# Changing a minibinder against antitoxin YwqK

The target was antitoxin YwqK from Wohlfahrtiimonas, or possibly one domain of it.

Target sequence: MTIHKIALCAVLCSPLFSPLLADEVQTNHYPNGQIKNEAHFVDGISHGMTKHWYKNGQTSMEVMYDHGQVVSTVSYYPEGQMRMRETLDDVTGILTTEAWYTTGEVSHRFQAKKGRKEGTLVKYAPTGLKVAEVSYRDGVNDGWCRIWGERDVLETELYYEKGRLDRQRSTKGDVCRVDIWRFGFR

Starting binder: MSNSLFFKVKDEEEVKELKKEFKETFKDDYSEEELDKKFDEAVEKFKEIKGPDGKIGISKSAFFFVAEDL

Predicted complex (target, then binder):
Amino acid sequence: MTIHKIALCAVLCSPLFSPLLADEVQTNHYPNGQIKNEAHFVDGISHGMTKHWYKNGQTSMEVMYDHGQVVSTVSYYPEGQMRMRETLDDVTGILTTEAWYTTGEVSHRFQAKKGRKEGTLVKYAPTGLKVAEVSYRDGVNDGWCRIWGERDVLETELYYEKGRLDRQRSTKGDVCRVDIWRFGFR
Amino acid sequence: MSNSLFFKVKDEEEVKELKKEFKETFKDDYSEEELDKKFDEAVEKFKEIKGPDGKIGISKSAFFFVAEDL
Repeated sequence: MTIHKIALCAVLCSPLFSPLLADEVQTNHYPNGQIKNEAHFVDGISHGMTKHWYKNGQTSMEVMYDHGQVVSTVSYYPEGQMRMRETLDDVTGILTTEAWYTTGEVSHRFQAKKGRKEGTLVKYAPTGLKVAEVSYRDGVNDGWCRIWGERDVLETELYYEKGRLDRQRSTKGDVCRVDIWRFGFR
Repeated sequence: MSNSLFFKVKDEEEVKELKKEFKETFKDDYSEEELDKKFDEAVEKFKEIKGPDGKIGISKSAFFFVAEDL
């Protein structure tokens, strides 16, 4: 682990100010010499871009910090295309997550607030056909859960009120299962 | 209230629980040995970054995607 401090020592190197004004950069490398990650700090707190790389030299992840708070995260495929973007709206507290197939089509999108899913999650097949549409409030199902199979066949349609399945609105099955880390109909 | 979309790489219990979730998520794509290696390598990579407070949260989604590709 290598830490680089950038200090305004020439002007501010009195005993009272010197270590408190330093910008710090950490850099680490793979055994093959390629840069692995680079992190920025102001007064010891994450601030600005933290960047990670694959062993092949392509960017794997970028995290933007504002005084220790994650403002955005972007991840990339090893081939260079954007895979996922998460952005915090610091006025509303809403985190929006979007992900893409290697070909650039949206694979899924959802929102969260205080770490809990909020609003409608949508998931697509690479063809652009909808795979899932699921409504959440405060981290629980609230509203419709719709899941399509291959060939645009609606396979699951459930209605929830505050996390409880409403038996009057159930069409088939009683489980809403959506995997946001796997692509396609899984 | 914990943030279910983020985890702290230096919190051993959060990492342990996340490893179980990672392995279950990708069990059909990789062997158990490969999943252990991918996950542990990713954890070590992110733990190398020192914040003074040691409490840096990381997006679970971004971590899973990068770990899978290691």

Nothing was measured in a lab: all structures were predicted, and each effect was judged by how the modelled interface scored.

## K45Y/F65H

The binder's Lys45, in helix 2, hydrogen-bonded to target Tyr30, Asn37 and Trp53, while Phe65, in helix 3, rested against target Arg83, Met84 and Trp181. The mutant outperformed the starting design in silico and became the incumbent.

In a shifted pose, Tyr45 lay against target Lys36 and hydrogen-bonded to Asn37 and His52. His65 formed hydrogen bonds with target Ser60 and Arg83. Both rings combine packing with polar bonding, which probably suited these partly polar patches, though their contributions could not be separated.

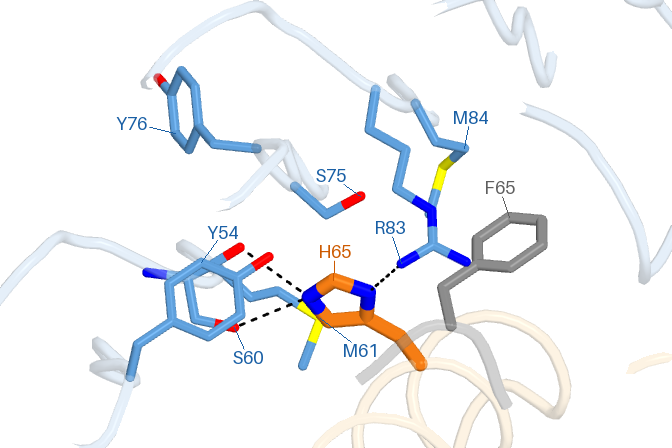
F65H near target Ser60, Ser75 and Arg83, with the old side chain gray, the new one orange and target residues blue. Only one of the repeated predictions is pictured each time, with dashes for its possible hydrogen bonds; the text goes by what most predictions agree on, which may be fewer bonds.

## F6Y/D53K

Of these two binder loop residues, Phe6 touched target Leu95 and Gly115, and Asp53 had no lasting partner. The pair ranked far lower than the incumbent.

Tyr6 kept the same neighbors, and Lys53 found none. A hydroxyl may be unwelcome beside leucine, but the local contacts did not explain so large a drop.

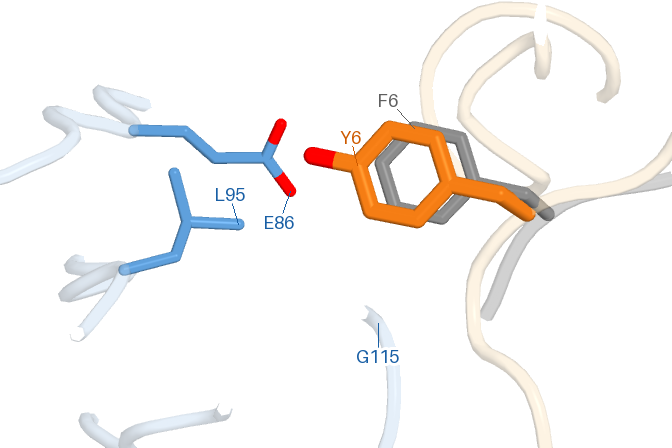
F6Y with target Glu86, Leu95 and Gly115.

## L5N/D53K

The binder's loop residue Leu5 nestled against target Phe110, Gly115 and Lys117, with a backbone hydrogen bond to Gly115; Asp53 was unengaged. Changing both was predicted to be harmless but no improvement, so the incumbent stayed.

The pose moved, with Asn5 hydrogen-bonding to the backbone of target Gly93 and Gly115, and Lys53 to that of Asp43 and Gly44. These bonds may have offset the lost hydrophobic packing.

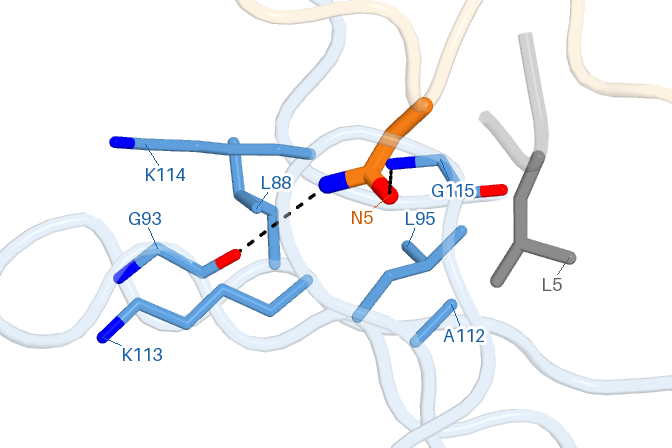
L5N near target Gly93, Leu95 and Gly115, with the old binder overlaid on the new pose.

## L5N/F6Y

Together, the binder's Leu5 and Phe6 covered target Leu95, Phe110 and Gly115. Their replacement proved inferior by the score.

Asn5 and Tyr6 only grazed the target, suggesting that the more polar pair gave up packing without compensating bonds.

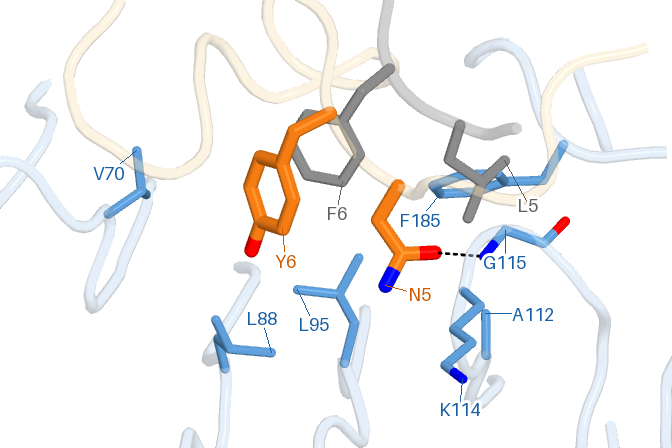
L5N/F6Y with target Leu95, Ala112 and Gly115.

## S2I/D53K

Neither Ser2 nor Asp53, both in binder loops, held a consistent target contact. This mutant underperformed by a wide margin in silico.

Ile2 brushed target Gly115 and Lys53 met Gly44. The pose shifted, breaking the salt bridge from binder Lys50 to target Glu24, but the earlier neutral mutant had lost that too, so the cause remained unclear.

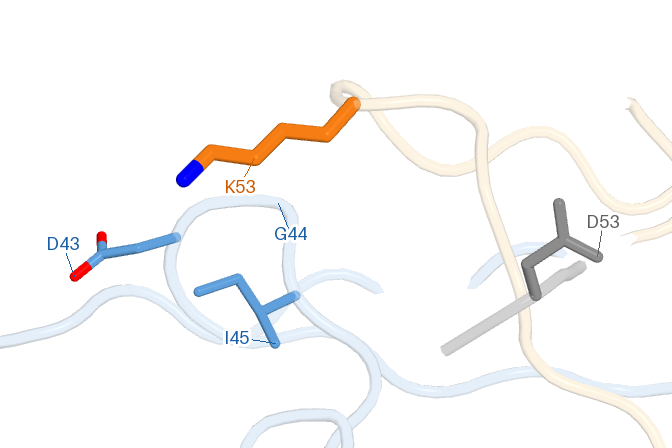
D53K near target Asp43, Gly44 and Ile45, with the old binder overlaid on the new pose.

## E21I/A62V

Glu21, in binder helix 1, hydrogen-bonded to target Trp181, and Ala62, in helix 3, touched target Met61. The changes were predicted to be very harmful.

Ile21, unable to make that bond, scarcely reached the tryptophan. Val62 still met Met61, but its branched side chain may have crowded the neighboring binder His65, which lost a bond to target Ser60.

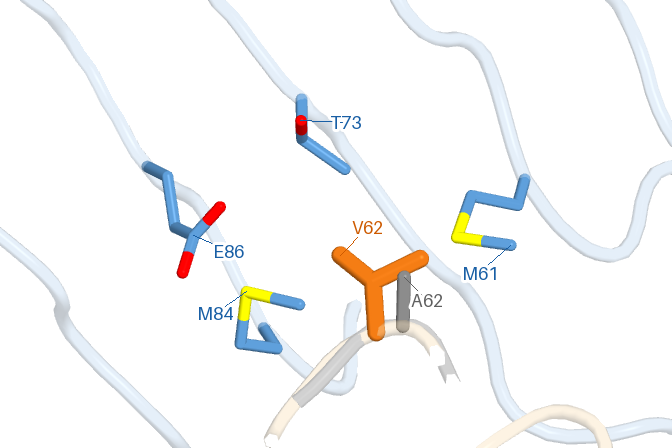
A62V with target Met61, Thr73, Met84 and Glu86.

## K50A/S61F

The binder's loop residue Lys50 paired with target Glu24, bonded to Gln26 through its backbone and leaned on Phe41. Ser61, in helix 3, hydrogen-bonded to target Glu86. The mutant ranked much lower.

Ala50 lost contact, whereas Phe61 reached a broad patch including target Met84, Phe110, Trp181 and Phe183. That extra packing apparently could not repay the lost polar interactions.

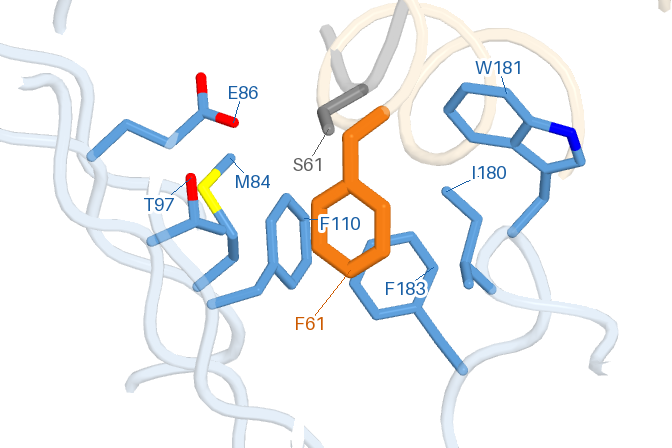
S61F among target Met84, Glu86, Phe110, Trp181 and Phe183.

## E24D/E48L

Glu24, in binder helix 1, had no stable partner. Glu48, in helix 2, formed a salt bridge with target Lys36 and a backbone bond to Gln26. By the score, the result was greatly inferior.

Asp24 stayed unengaged, and Leu48 settled against target Met1 and Asn28. Losing the charge pair was a plausible cause, and binder Tyr45 also lost its hydrogen bonds.

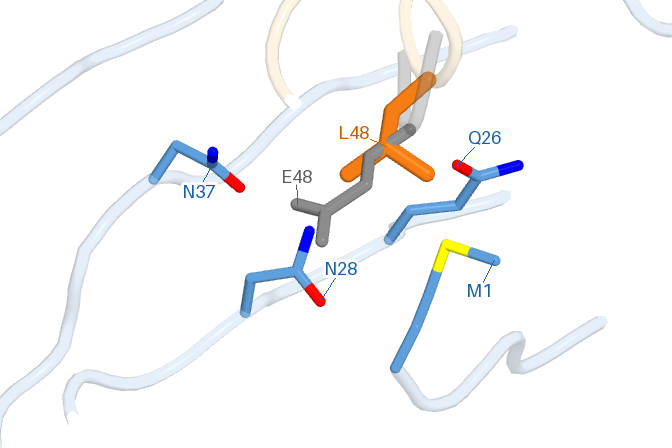
E48L near target Met1, Gln26 and Asn28, with the old binder overlaid on the new pose.

## Y45K/I49L

The binder's Tyr45 bonded to target Asn37 and His52, and Ile49, in the following loop, touched Asn37. This combination underperformed in silico.

Lys45 regained its bonds to target Tyr30 and Trp53, and Leu49 spread across Gln26, Asn37 and Ala39. However, the pose shifted and binder Leu5 lost its bond to target Gly115. The result was consistent with a preference for tyrosine at 45, without isolating it.

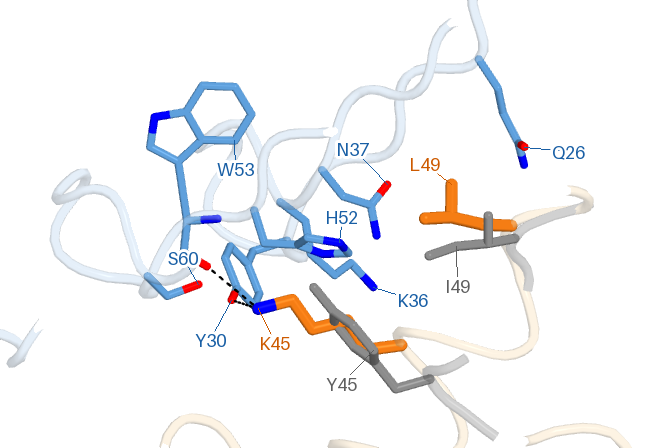
Y45K/I49L with target Gln26, Tyr30, Asn37, His52 and Trp53.

## L5K/I56L

Binder Leu5 sat against target Phe110, Gly115 and Lys117, while the loop residue Ile56 hardly reached target Gln69. The mutant ranked lower.

In an altered pose, Leu56 met target Tyr65, but Lys5 disengaged and binder Phe6 lost its contacts too. A positive charge near target Lys117 may have helped dislodge this segment.

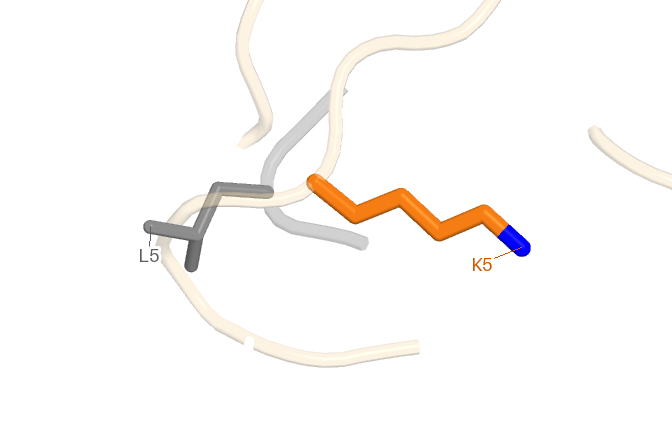
L5K, with the old binder overlaid on the new pose and no target residue near enough to draw.

## L5Q/H65F

Binder Leu5 packed beside target Phe110, and His65 hydrogen-bonded to target Ser60 and Arg83. Replacing them was predicted to be harmful.

The binder shifted, leaving Gln5 against target Leu95 and Phe65 against Arg83, Met84 and Phe183. Neither retained its position's hydrogen bonds, which may explain the decline.

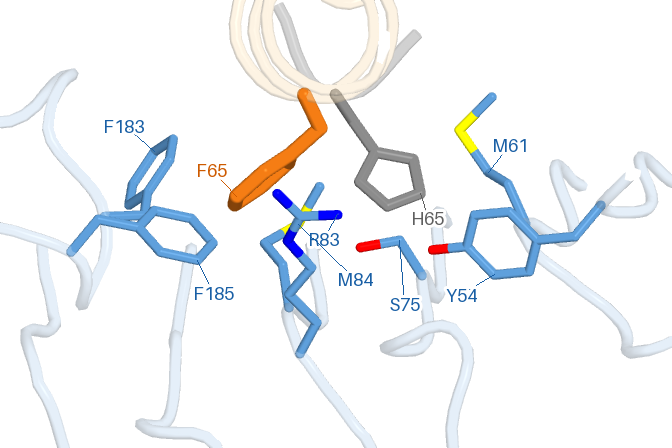
H65F with target Ser75, Arg83, Met84 and Phe183.

## I49G/K60R

The binder's Ile49 contacted target Asn37, and Lys60, in helix 3, lay along target Trp181. The pair severely underperformed in silico.

Gly49 made no lasting contact, and Arg60 bonded to the backbone of target Gly184 instead of covering the tryptophan. Both changes removed packing, and glycine may also have loosened the loop.

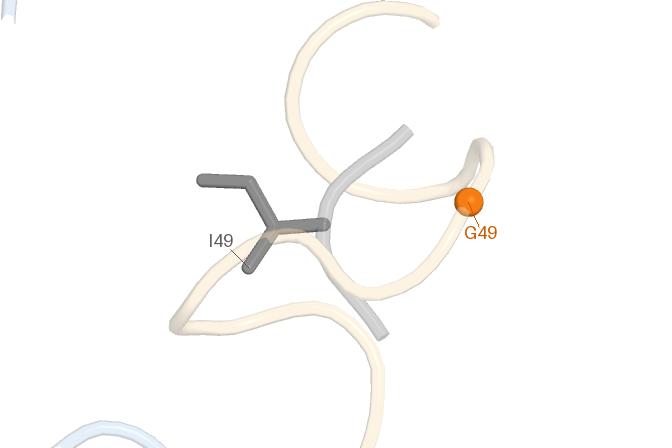
I49G, with the old binder overlaid on the new pose and no target residue within drawing range.

## F64Y/D69E

In binder helix 3, Phe64 rested on target Trp181 and Asp69 on target Tyr54. The mutant was superior by the score and became the incumbent, retaining K45Y/F65H.

Tyr64 preserved the tryptophan contact, while Glu69 added salt bridges to target Arg83 and Arg186. Glutamate's extra methylene probably brought its charge within reach of both arginines, although tyrosine may also have contributed.

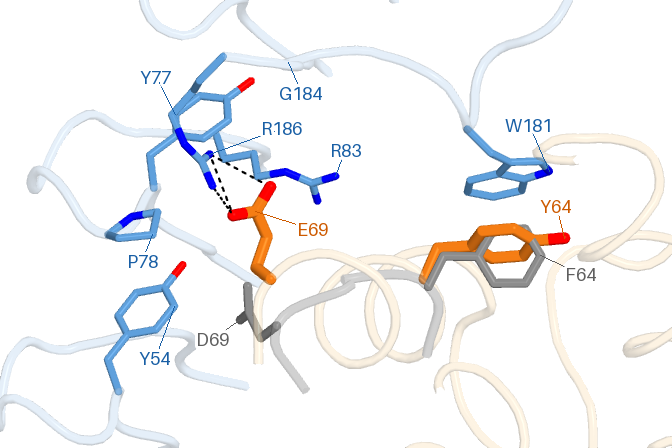
F64Y/D69E with target Tyr54, Arg83, Trp181 and Arg186.

## G51A/G57Q

Binder Gly51 made a backbone bond to target Ser46, and Gly57, another loop residue, had no regular partner. The mutant ranked about level and was not kept.

Ala51 touched target Phe41, and Gln57 hydrogen-bonded to Tyr65 and Val70. Losses, including the bond from binder Ser59 to target Glu86, may have cancelled these gains.

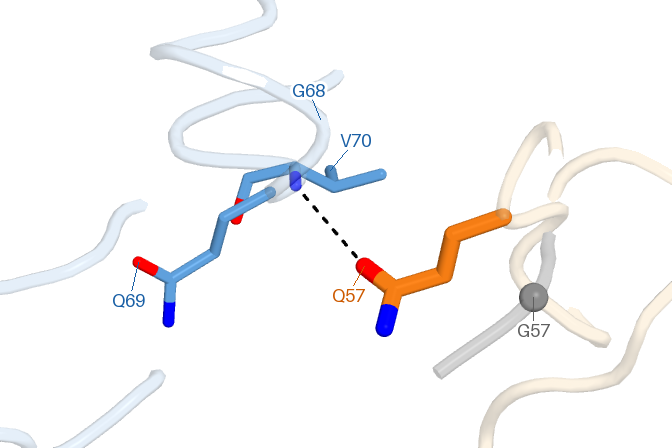
G57Q with target Gly68, Gln69 and Val70.

## E48R/Y64W

The binder's Glu48 paired with target Lys36, and Tyr64 lay on target Trp181. These changes were predicted to be harmful.

Trp64 extended its packing to target Arg182. Arg48 kept the backbone bond to target Gln26 but lost the salt bridge, making charge reversal beside a lysine the likelier liability.

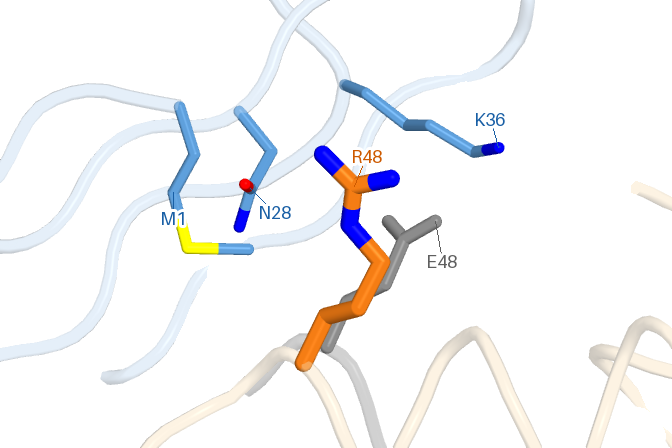
E48R with target Met1, Asn28 and Lys36.

## E48I/K50M

Binder Glu48 and Lys50 formed salt bridges with target Lys36 and Glu24, respectively. The double change ranked far below the incumbent.

Both replacements only skimmed the surface, losing the bridges and the backbone bonds to target Gln26. As with earlier changes at these positions, nonpolar side chains seemed poor substitutes for complementary charges.

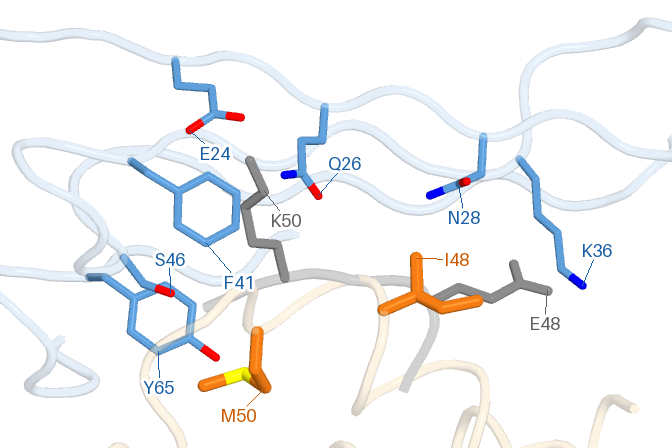
E48I/K50M with target Glu24, Gln26, Lys36 and Phe41.

## D29N/H65S

Asp29, in binder helix 1, formed a salt bridge with target Arg182 and touched Phe185; His65 bonded to target Ser60 and Arg83. The mutant performed comparably in silico, leaving the incumbent in place.

Asn29 hydrogen-bonded to target Arg182, and Ser65 to Ser75 and, through its backbone, Arg83. Alternative polar bonds apparently sufficed at both sites.

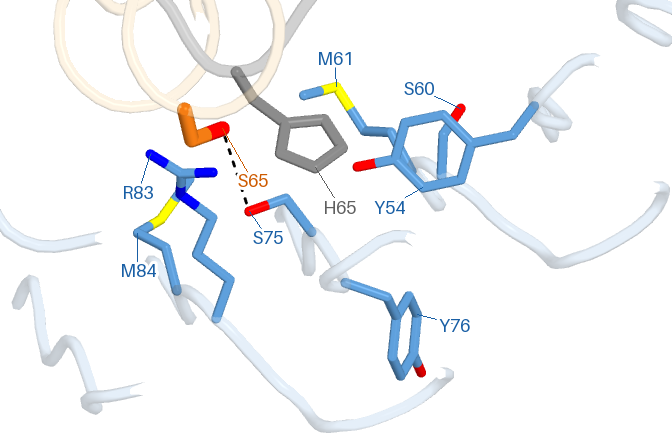
H65S with target Ser60, Ser75 and Arg83.

## The final design

The best design carried K45Y/F64Y/F65H/D69E. It ranked far above the start, with a confidently predicted interface.

Final binder: MSNSLFFKVKDEEEVKELKKEFKETFKDDYSEEELDKKFDEAVEYFKEIKGPDGKIGISKSAFYHVAEEL

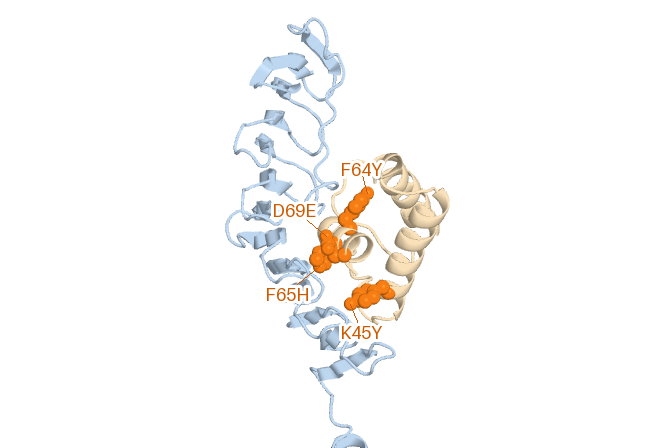
The final complex, with the target pale blue, the binder pale orange and side chains that differ from the start as orange spheres.

## What this target wanted

The predictions favored matched charges: binder Glu48 facing target Lys36, Lys50 facing Glu24, and Glu69 reaching Arg83 and Arg186. They also favored polar groups at binder positions 45 and 65, with tyrosine beside target Asn37 and His52, and histidine or serine near Ser75 and Arg83. Position 29 tolerated aspartate or asparagine against target Arg182.

Packing in the best model came from binder Leu5 and Phe6 around target Leu95 and Phe110, Ile49 against Asn37, and Lys60 and Tyr64 on Trp181. Small residues at binder positions 61 and 62 fitted beside target Glu86 and Met61.

Because changes came in pairs, individual preferences remained inferences. Even so, the predictions argued against removing or reversing the charges at binder positions 48 and 50, adding bulk at 61 or 62, and placing glycine at 49 or tyrosine at 6. Polar replacements at 5 broke even at best, and a larger contact area did not by itself secure a higher rank.